# Nanobody variants against a Paenibacillaceae DUF5348 domain-containing protein

Target sequence: MTKIHEIRFQADTKRWNVYDEEEMLYPLRCGDAILIQVGKHFLPSNLELDTDWFVKFGDSKFWLHRHTKYCVRPLF

Starting nanobody (VHH), numbered sequentially along the chain: QVQLQESGGGVVGPGGSLRLACAFSGRYLRIKVVAWFRQTPGEERDFVAAINVRRGKASYGDFVEGRFTITRDNAKNTVNLQMNFLKPEDTADYYCAAILKRRGPLSIFYWGQGTQVTVSS

The two are predicted to dock like this:
């Protein structure tokens, strides 16, 4: 169930979308739980929106760069 | 509220085995996934294993390499992590987490308090 996917930003919808290779599967929503890859590890996070999109690791925030693709494992 | 309690941690030698349990109570009817993470000092929590509690499908972090097995016991509202062939690098605090099935936009992690696993020669 938790296959590795990629998230990419879509400028016209201002949403991060989940991709399986080149196939767009679904957009992420504010509050979605994802495992996001940092180095060799998949860290638990929530995707959130304030002035821009970030992932939250406990009390720490990491702002997503719109031109970067991120590897994730969805946990739903 | 969902409450989680880990148990089964301890000290073992290399190559040994431990069985961790995660007992959950409260609003458990909405729990979709139970997962295990581990954390060493100075590091972020890293994914170990997850199981969809209704379908029973499991997934594992790459470092597990077939050594751990996550299973569910829905009658007891528990999820277990059988850990075999333990290595010193498996030493960590192990946390279970519950991810609820949400109808709204928010997915929330509920965390237990952790159980220490120490693998030493």
């Amino acid at each position: 169930m938790t296959k590795i996917h990629e998230i990419r930003f879509q400028a016209d919808t201002k949403r991060w979308n989940v991709y399986d290779e080149e196939e767009m599967l679904y957009p992420l929503r504010c509050g979605d739980a994802i495992l996001i890859q940092v180095g060799k590890h998949f860290l638990p996070s929530n995707l959130e929106l304030d002035t821009d999109w970030f992932v939250k690791f406990g009390d720490s925030k990491f702002w997503l760069h719109r031109h970067t693709k991120y590897c994730v494992r969805p946990l739903f | 509220q969902v409450q989680l309690q880990e148990s089964g941690g301890g000290v073992v030698g290399p190559g040994g085995s431990l069985r961790l349990a995660c007992a959950f109570s409260g609003r458990y009817l909405r729990i979709k996934v139970v997962a295990w993470f581990r954390q060493t000092p100075g590091e972020e929590r890293d994914f170990v294993a997850a199981i969809n509690v209704r379908r029973g499908k499991a997934s594992y972090g790459d470092f597990v390499e077939g050594r751990f097995t996550i299973t569910r016991d829905n009658a007891k509202n528990t999820v277990n992590l059988q850990m075999n062939f333990l290595k010193p690098e498996d030493t960590a605090d192990y946390y279970c987490a519950a991810i609820l099935k949400r109808r709204g936009p928010l997915s929330i992690f509920y965390w237990g308090q952790g159980t220490q696993v120490t693998v030493s020669s």

All structures and binding outcomes here come from computational prediction, not from measurement.

## 1. p.Leu106Tyr + p.Ser107Tyr

In the binder's CDR3, Leu106 grazes target Cys30 and Gly31, while Ser107 lies against target Ala33 and hydrogen-bonds through its backbone to Gly31 and Asn46. The predicted effect is neutral, and the starting design remains the parent sequence. Tyr106 sits closer against target Cys30 and Gly31, and Tyr107 reaches target Asp32 and Phe76. Both backbone bonds survive, and they may matter more than added aromatic surface.

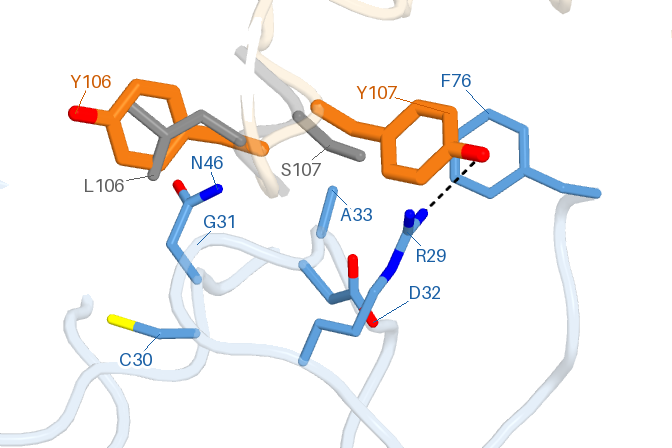
Binder p.Leu106Tyr + p.Ser107Tyr near target Cys30, Gly31 and Asn46, with old side chains gray, new ones orange and target residues blue. These views use one predicted model apiece and draw its polar contacts as dashes; a bond that most other predictions lack is treated as absent in the text.

## 2. p.Lys32Val + p.Ser59Tyr

CDR1 Lys32 contacts target Phe76 and hydrogen-bonds to its backbone; CDR2 Ser59 hydrogen-bonds to target Thr2. The variant gives a predicted loss and is dropped. No reliable binding mode emerges. Valine cannot replace lysine's side-chain bond and tyrosine is much bulkier than serine, so either could be responsible.

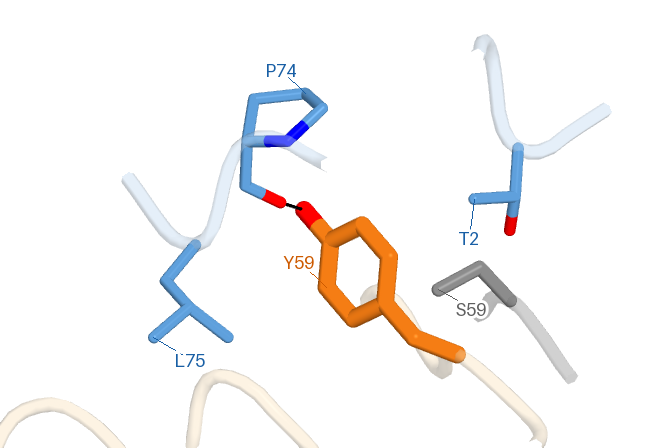
Binder p.Ser59Tyr beside target Thr2, Pro74 and Leu75.

## 3. p.Val33Asn + p.Leu106Ser

CDR1 Val33 brushes target Leu75, and Leu106 skims target Cys30 and Gly31. Predicted binding is essentially unchanged, so the parent sequence stays. Binder Asn33 and Asn52 now meet target Phe76, while Ser106 has no lasting contact. The leucine appears dispensable.

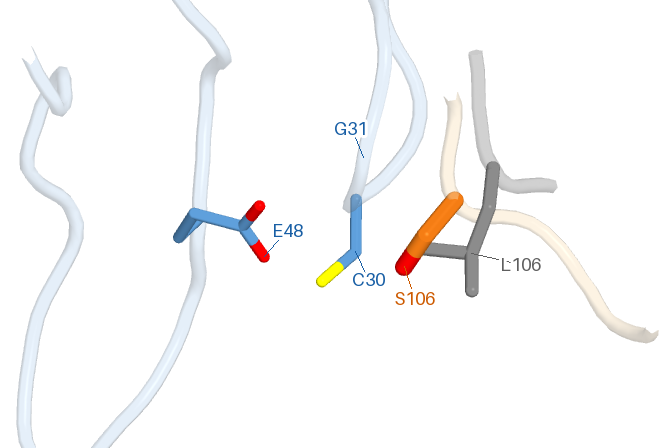
Binder p.Leu106Ser near target Cys30, Gly31 and Glu48.

## 4. p.Leu106Ile + p.Phe109Ser

Leu106 lies at the interface's edge, while CDR3 Phe109 rests on target Ala33, Pro44, Asn46 and Leu75. This pair is computed to be unfavorable and is discarded. The binder's placement becomes uncertain. Since position 106 has tolerated both tyrosine and serine, removing the ring from this largely nonpolar patch is the likelier cause.

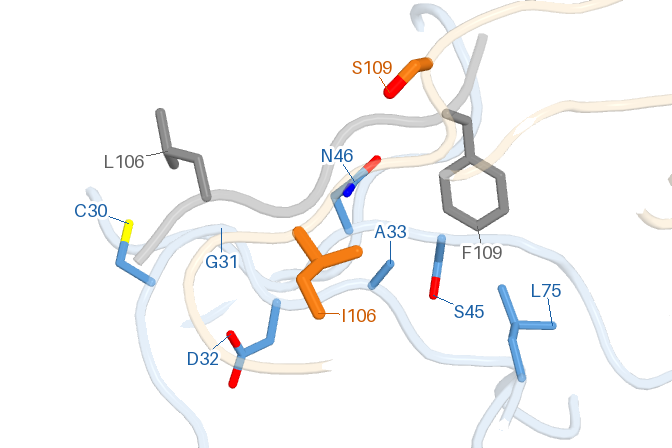
Binder p.Leu106Ile + p.Phe109Ser near target Gly31, Ala33, Asn46 and Leu75.

## 5. p.Ala58Thr + p.Phe109Tyr

CDR2 Ala58 has no stable contact, and Phe109 covers the patch around target Ala33 and Pro44. The result is a predicted gain, and this variant becomes the parent sequence. Tyr109 keeps both neighbors and adds a hydrogen bond to the backbone of target Ser45. Thr58 only grazes target Met1 and Phe76, and binder Asn52 settles against Phe76. A hydroxyl anchoring the ring is a plausible explanation, though the mutations are not separated.

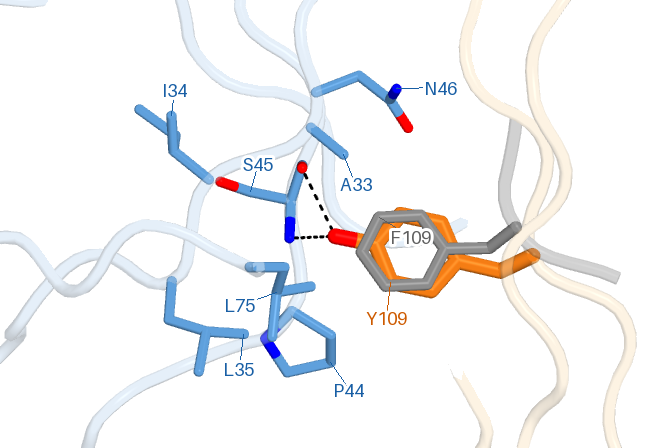
Binder p.Phe109Tyr among target Ala33, Pro44, Ser45 and Asn46.

## 6. p.Asn52Ile + p.Leu106His

CDR2 Asn52 touches target Phe76, and Leu106 now leans on target Gly31. A large predicted loss rules the variant out. The complex has no dependable arrangement. Position 52 may need a polar side chain, but an effect of His106 cannot be excluded.

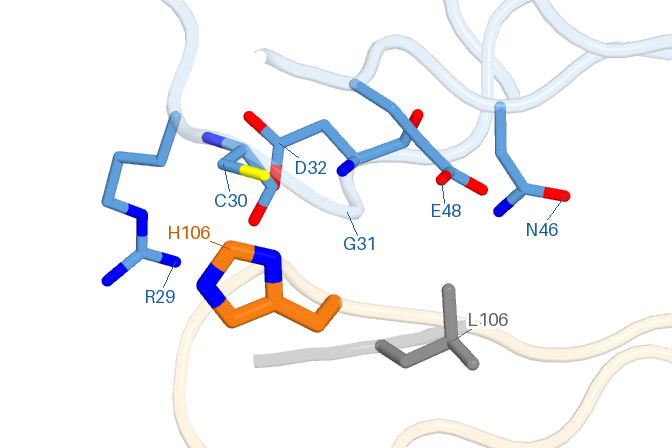
Binder p.Leu106His, overlaid on the earlier pose, near target Cys30, Gly31 and Asp32.

## 7. p.Lys57Ala + p.Ser59Thr

Both CDR2 residues contact target Phe76 in the parent sequence. The computed effect is negligible, and neither mutation is kept. Ala57 and Thr59 still reach that ring, suggesting that lysine's length and charge contribute little here.

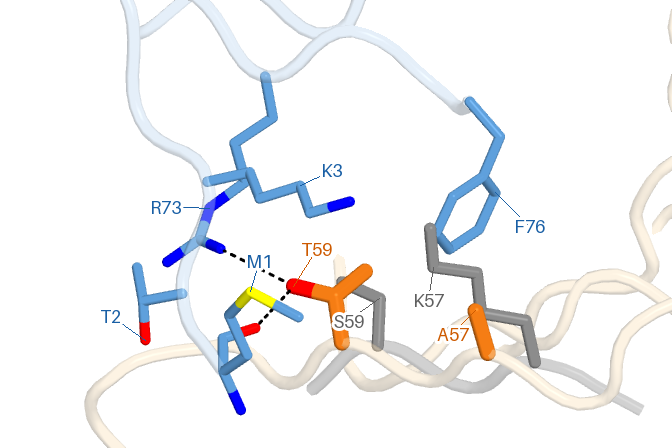
Binder p.Lys57Ala + p.Ser59Thr near target Met1, Thr2, Arg73 and Phe76.

## 8. p.Asn52Arg + p.Lys101Arg

Asn52 rests against target Phe76, whereas CDR3 Lys101 has no consistent partner. The predicted effect is positive, and both arginines enter the parent sequence. Arg52 hydrogen-bonds to the backbone of target Phe76, and Arg101 contacts the same residue despite approaching the like-charged target Arg29. Binder Lys32 and Ile99 replace Lys57 and Ser59 against Phe76, and Leu106 eases off target Gly31. Long hydrogen-bond donors may suit this exposed chain end, although neither arginine is tested alone.

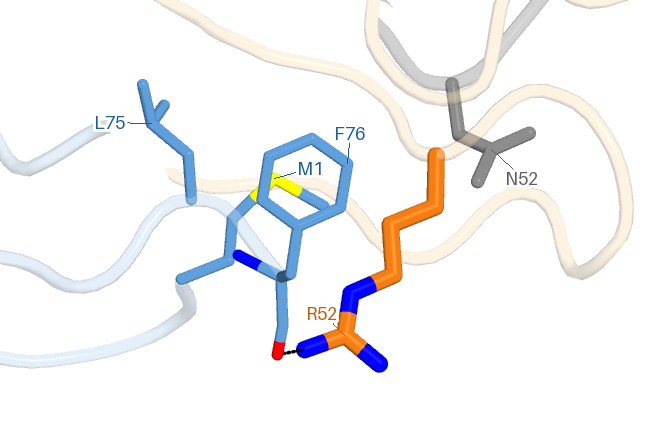
Binder p.Asn52Arg beside target Met1, Leu75 and Phe76.

## 9. p.Lys57Arg + p.Leu100Phe

Lys57 has marginal contact with target Met1, as does CDR3 Leu100 with target Phe76. There is no appreciable predicted change, and the parent sequence stands. Neither replacement engages the target consistently, so both positions appear peripheral.

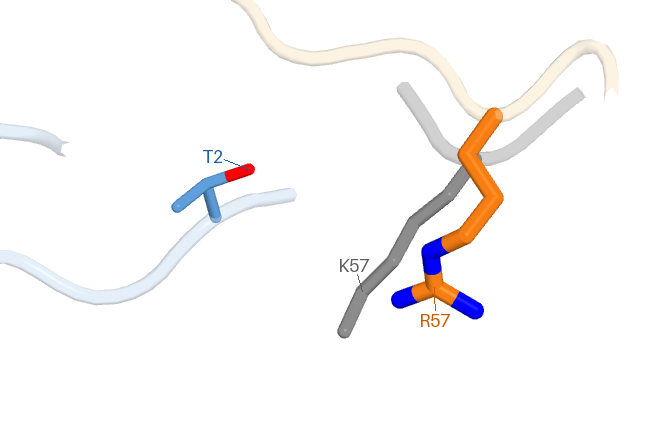
Binder p.Lys57Arg near target Thr2.

## 10. p.Ala50Pro + p.Ile51Phe

These CDR2 neighbors each brush target Met1. Together the mutations are computed to be strongly unfavorable and are rejected. The binder shifts: Pro50 skims target Thr2 and Phe51 finds no partner. Binder Ser59 leaves target Thr2, while Tyr60's backbone hydrogen bond and Asp62's salt bridge to target Arg73 both disappear. Proline and a bulky ring may distort the strand supporting these contacts.

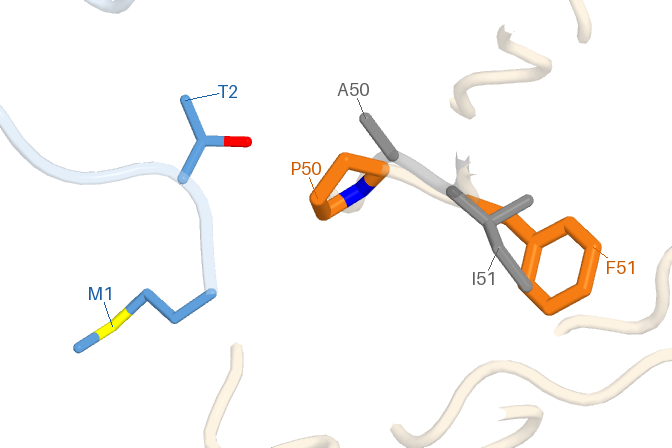
Binder p.Ala50Pro + p.Ile51Phe near target Met1 and Thr2.

## 11. p.Ser59Thr + p.Tyr109Phe

Ser59 lies against target Met1 and Thr2. Tyr109 spans target Ala33, Pro44, Ser45, Asn46 and Leu75, hydrogen-bonding to the Ser45 backbone. The predicted loss is large, so the parent sequence is retained. Phe109 keeps target Ala33, Pro44 and Leu75 but loses Ser45 and Asn46; Thr59 only grazes target Arg73. Because threonine was tolerated in variant 7, the missing tyrosine hydroxyl is the stronger suspect, although Ser59's surroundings have since changed.

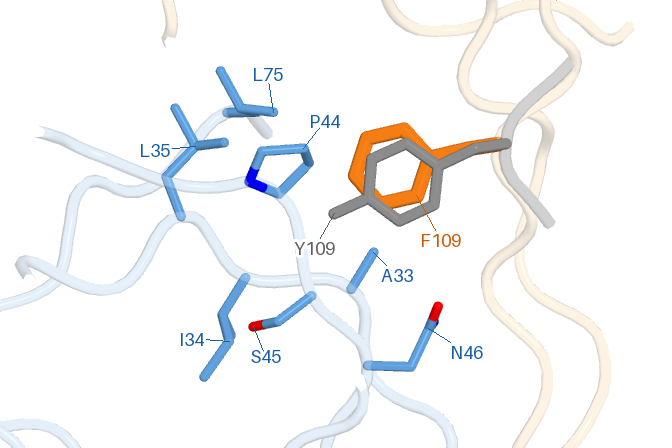
Binder p.Tyr109Phe among target Ala33, Pro44, Ser45 and Leu75.

## 12. p.Arg52Leu + p.Ile99Trp

Arg52 hydrogen-bonds to the backbone of target Phe76, and CDR3 Ile99 contacts the same residue. The predicted effect is strongly negative, and the pair is abandoned. No convincing complex forms. Leucine removes a hydrogen-bond donor, echoing variant 6, and tryptophan may crowd the target's terminus.

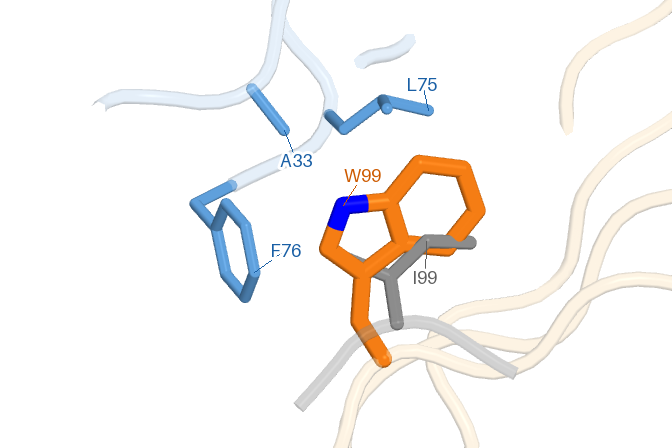
Binder p.Ile99Trp, overlaid on the earlier pose, near target Ala33, Leu75 and Phe76.

## 13. p.Arg52Met + p.Arg101Met

Both arginines engage target Phe76, with Arg101 also close to target Arg29. This variant brings a large predicted loss and is set aside. Met52 touches target Phe76 without a hydrogen bond, and Met101 disengages. The binder moves, gaining contacts around target Leu75 and Phe76 but losing Lys32's contact with Phe76, Ser59's with Thr2 and Asp62's salt bridge to Arg73. Any relief of charge repulsion seems insufficient to offset the lost polar interactions.

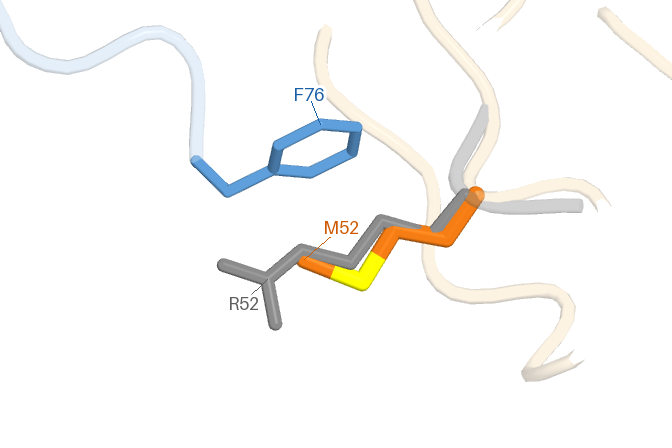
Binder p.Arg52Met beside target Phe76, with the old binder overlaid on the new pose.

## 14. p.Arg102Pro + p.Leu106Ser

CDR3 Arg102 has no persistent contact, and Leu106 just reaches target Gly31. The pair is computed to be favorable and is carried into the parent sequence. Pro102 contacts target Phe76 and forms a backbone hydrogen bond with target Ala33, while Ser106 stays free. Binder Arg103 now forms a salt bridge with target Asp32 and lies against Arg29 despite their like charges. Binder Lys32, Val33 and Ile99 release Phe76. As Ser106 appeared in the neutral variant 3, proline probably drives the change by restricting the loop's shape.

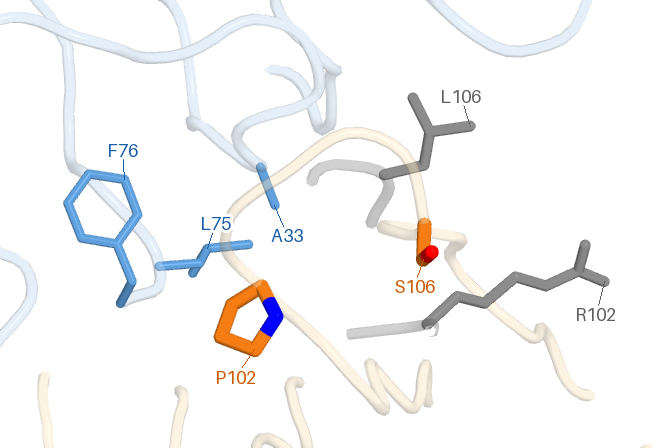
Binder p.Arg102Pro + p.Leu106Ser near target Ala33, Leu75 and Phe76, with the old binder overlaid on the new pose.

## 15. p.Pro102His + p.Gly104Val

In CDR3, Pro102 engages target Ala33 and Phe76, and the Gly104 backbone hydrogen-bonds to target Asp32. A large loss is predicted, and neither mutation is adopted. His102 merely brushes target Gly31 and Val104 detaches. Binder Arg103 loses target Pro27, Asp32 and Phe76, while CDR1 returns to Phe76. The loop's shape may depend on proline's rigidity, glycine's backbone freedom, or both.

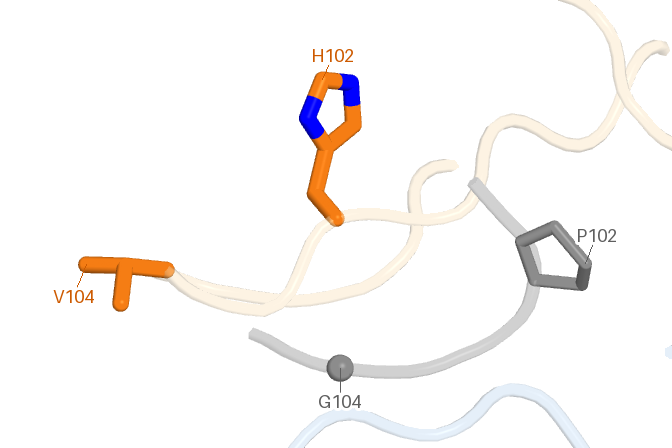
Binder p.Pro102His + p.Gly104Val, with the old binder overlaid on the new pose and no target residue close enough to draw.

## 16. p.Ser59Asp + p.Ser107Thr

Ser59 hydrogen-bonds to target Thr2, and Ser107 bonds to target Asn46 through both backbone and side chain. The predicted effect is negative, leaving the parent sequence in place. Asp59 trades Thr2 for contact with target Lys3 and a salt bridge to Arg73. Thr107 gains target Gly31, Ala33 and Phe76 but keeps only its backbone bond to Asn46. CDR1 again meets Phe76, while binder Pro102 loses its contacts and Arg103 its bond to target Pro27. The new interactions apparently fail to compensate for the rearranged CDR3.

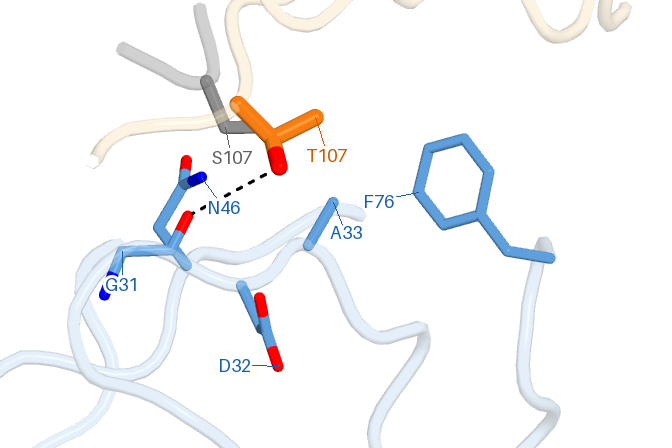
Binder p.Ser107Thr among target Gly31, Ala33, Asn46 and Phe76.

## 17. p.Arg103Gln + p.Tyr109Leu

CDR3 Arg103 pairs with target Asp32, hydrogen-bonds to the Pro27 backbone and contacts Arg29 and Phe76. Tyr109 occupies the patch around target Pro44 and Ser45. The variant is computed to be strongly unfavorable and is dropped. Its docking is unresolved. Glutamine lacks the charge and leucine lacks the ring and hydroxyl, so two anchors probably weaken together.

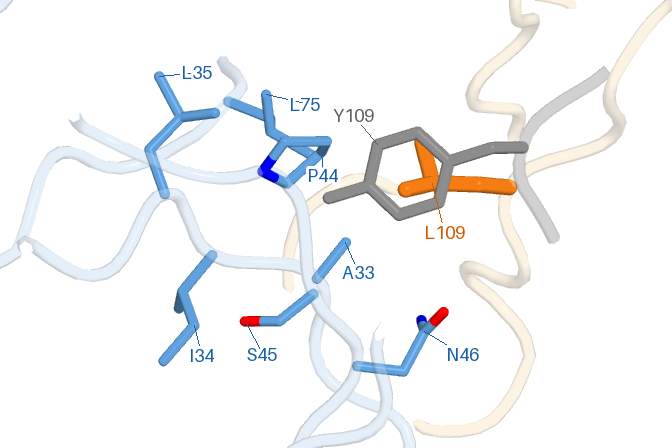
Binder p.Tyr109Leu among target Ala33, Pro44, Ser45 and Leu75.

## 18. p.Val33Ile + p.Arg103Tyr

Val33 grazes target Leu75, while Arg103 bridges target Pro27, Asp32 and Phe76. Another large predicted loss follows, and the parent sequence holds. No trustworthy pose is obtained. With only a conservative change at position 33, losing the salt bridge to target Asp32 is the more plausible cause.

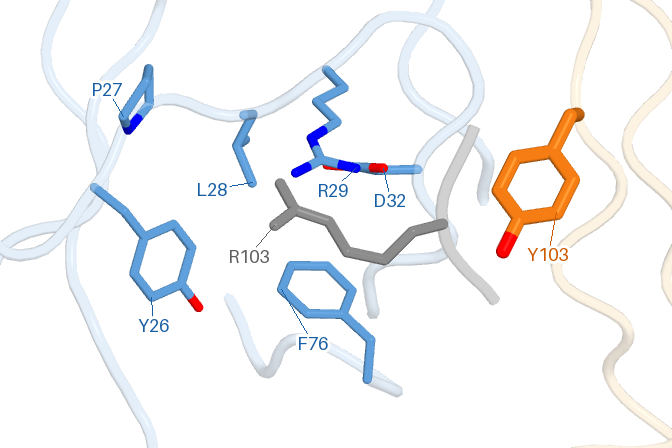
Binder p.Arg103Tyr, overlaid on the earlier pose, near target Pro27, Arg29, Asp32 and Phe76.

## 19. p.Thr58Ile + p.Tyr109Trp

Thr58 makes no regular contact, and Tyr109 covers its patch while bonding to the target Ser45 backbone. The predicted effect is neutral, so neither mutation is retained. Trp109 preserves that bond, adds one to target Asn46 and reaches target Leu35. Ile58 skims target Met1 and Thr2, and binder Arg52 engages target Pro74 and Leu75. Tryptophan, another aromatic hydrogen-bond donor, appears able to stand in for tyrosine.

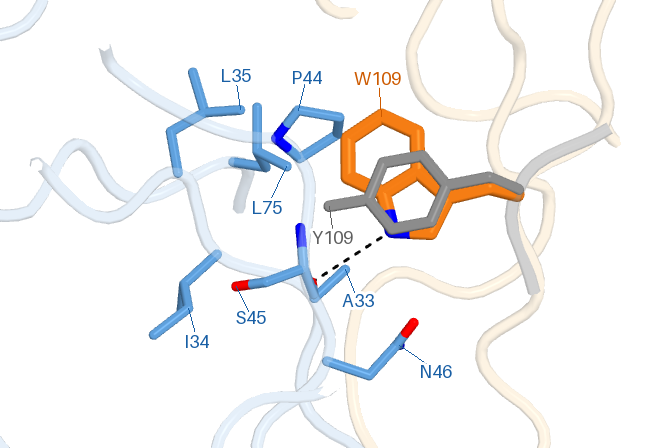
Binder p.Tyr109Trp among target Leu35, Pro44, Ser45 and Asn46.

## What the predictions favor

Variant 14 is the best design, with a confidently modelled interface and a large predicted gain over the start. It carries p.Asn52Arg + p.Ala58Thr + p.Lys101Arg + p.Arg102Pro + p.Leu106Ser + p.Phe109Tyr.

Final sequence: QVQLQESGGGVVGPGGSLRLACAFSGRYLRIKVVAWFRQTPGEERDFVAAIRVRRGKTSYGDFVEGRFTITRDNAKNTVNLQMNFLKPEDTADYYCAAILRPRGPSSIYYWGQGTQVTVSS

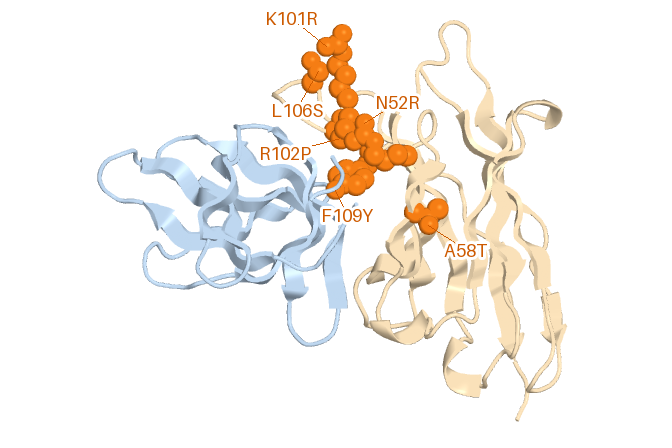
The final complex, with the target pale blue, the binder pale orange and side chains differing from the start as orange spheres.

The predictions favor an aromatic hydrogen-bond donor at binder position 109, covering target Ala33, Pro44 and Leu75 while bonding to Ser45. In CDR3 they favor Pro102 and Gly104 flanking a positive Arg103 that pairs with target Asp32, plus a small Ser107 bonded to target Asn46.

The framework supplies much of the remaining interface. Binder Phe37, Phe47 and Trp111 provide aromatic cover for target Leu35 and Pro44, and Asp46 and Phe47 bond to the target Phe42 backbone. Binder Tyr60 and the acidic Asp62 hold target Arg73, with CDR2 Ser59 bonded to target Thr2 nearby. These framework residues were never mutated, so their importance is inferred from contacts.

Binder positions 57, 58, 100 and 106 look more tolerant. The predictions disfavor proline with added bulk at 50–51, uncharged replacements at 103, side chains lacking a ring or donor at 109, and nonpolar residues at 52, although Arg52 is not among the final model's main contacts. Every variant pairs two mutations, so these single-position preferences remain inferences.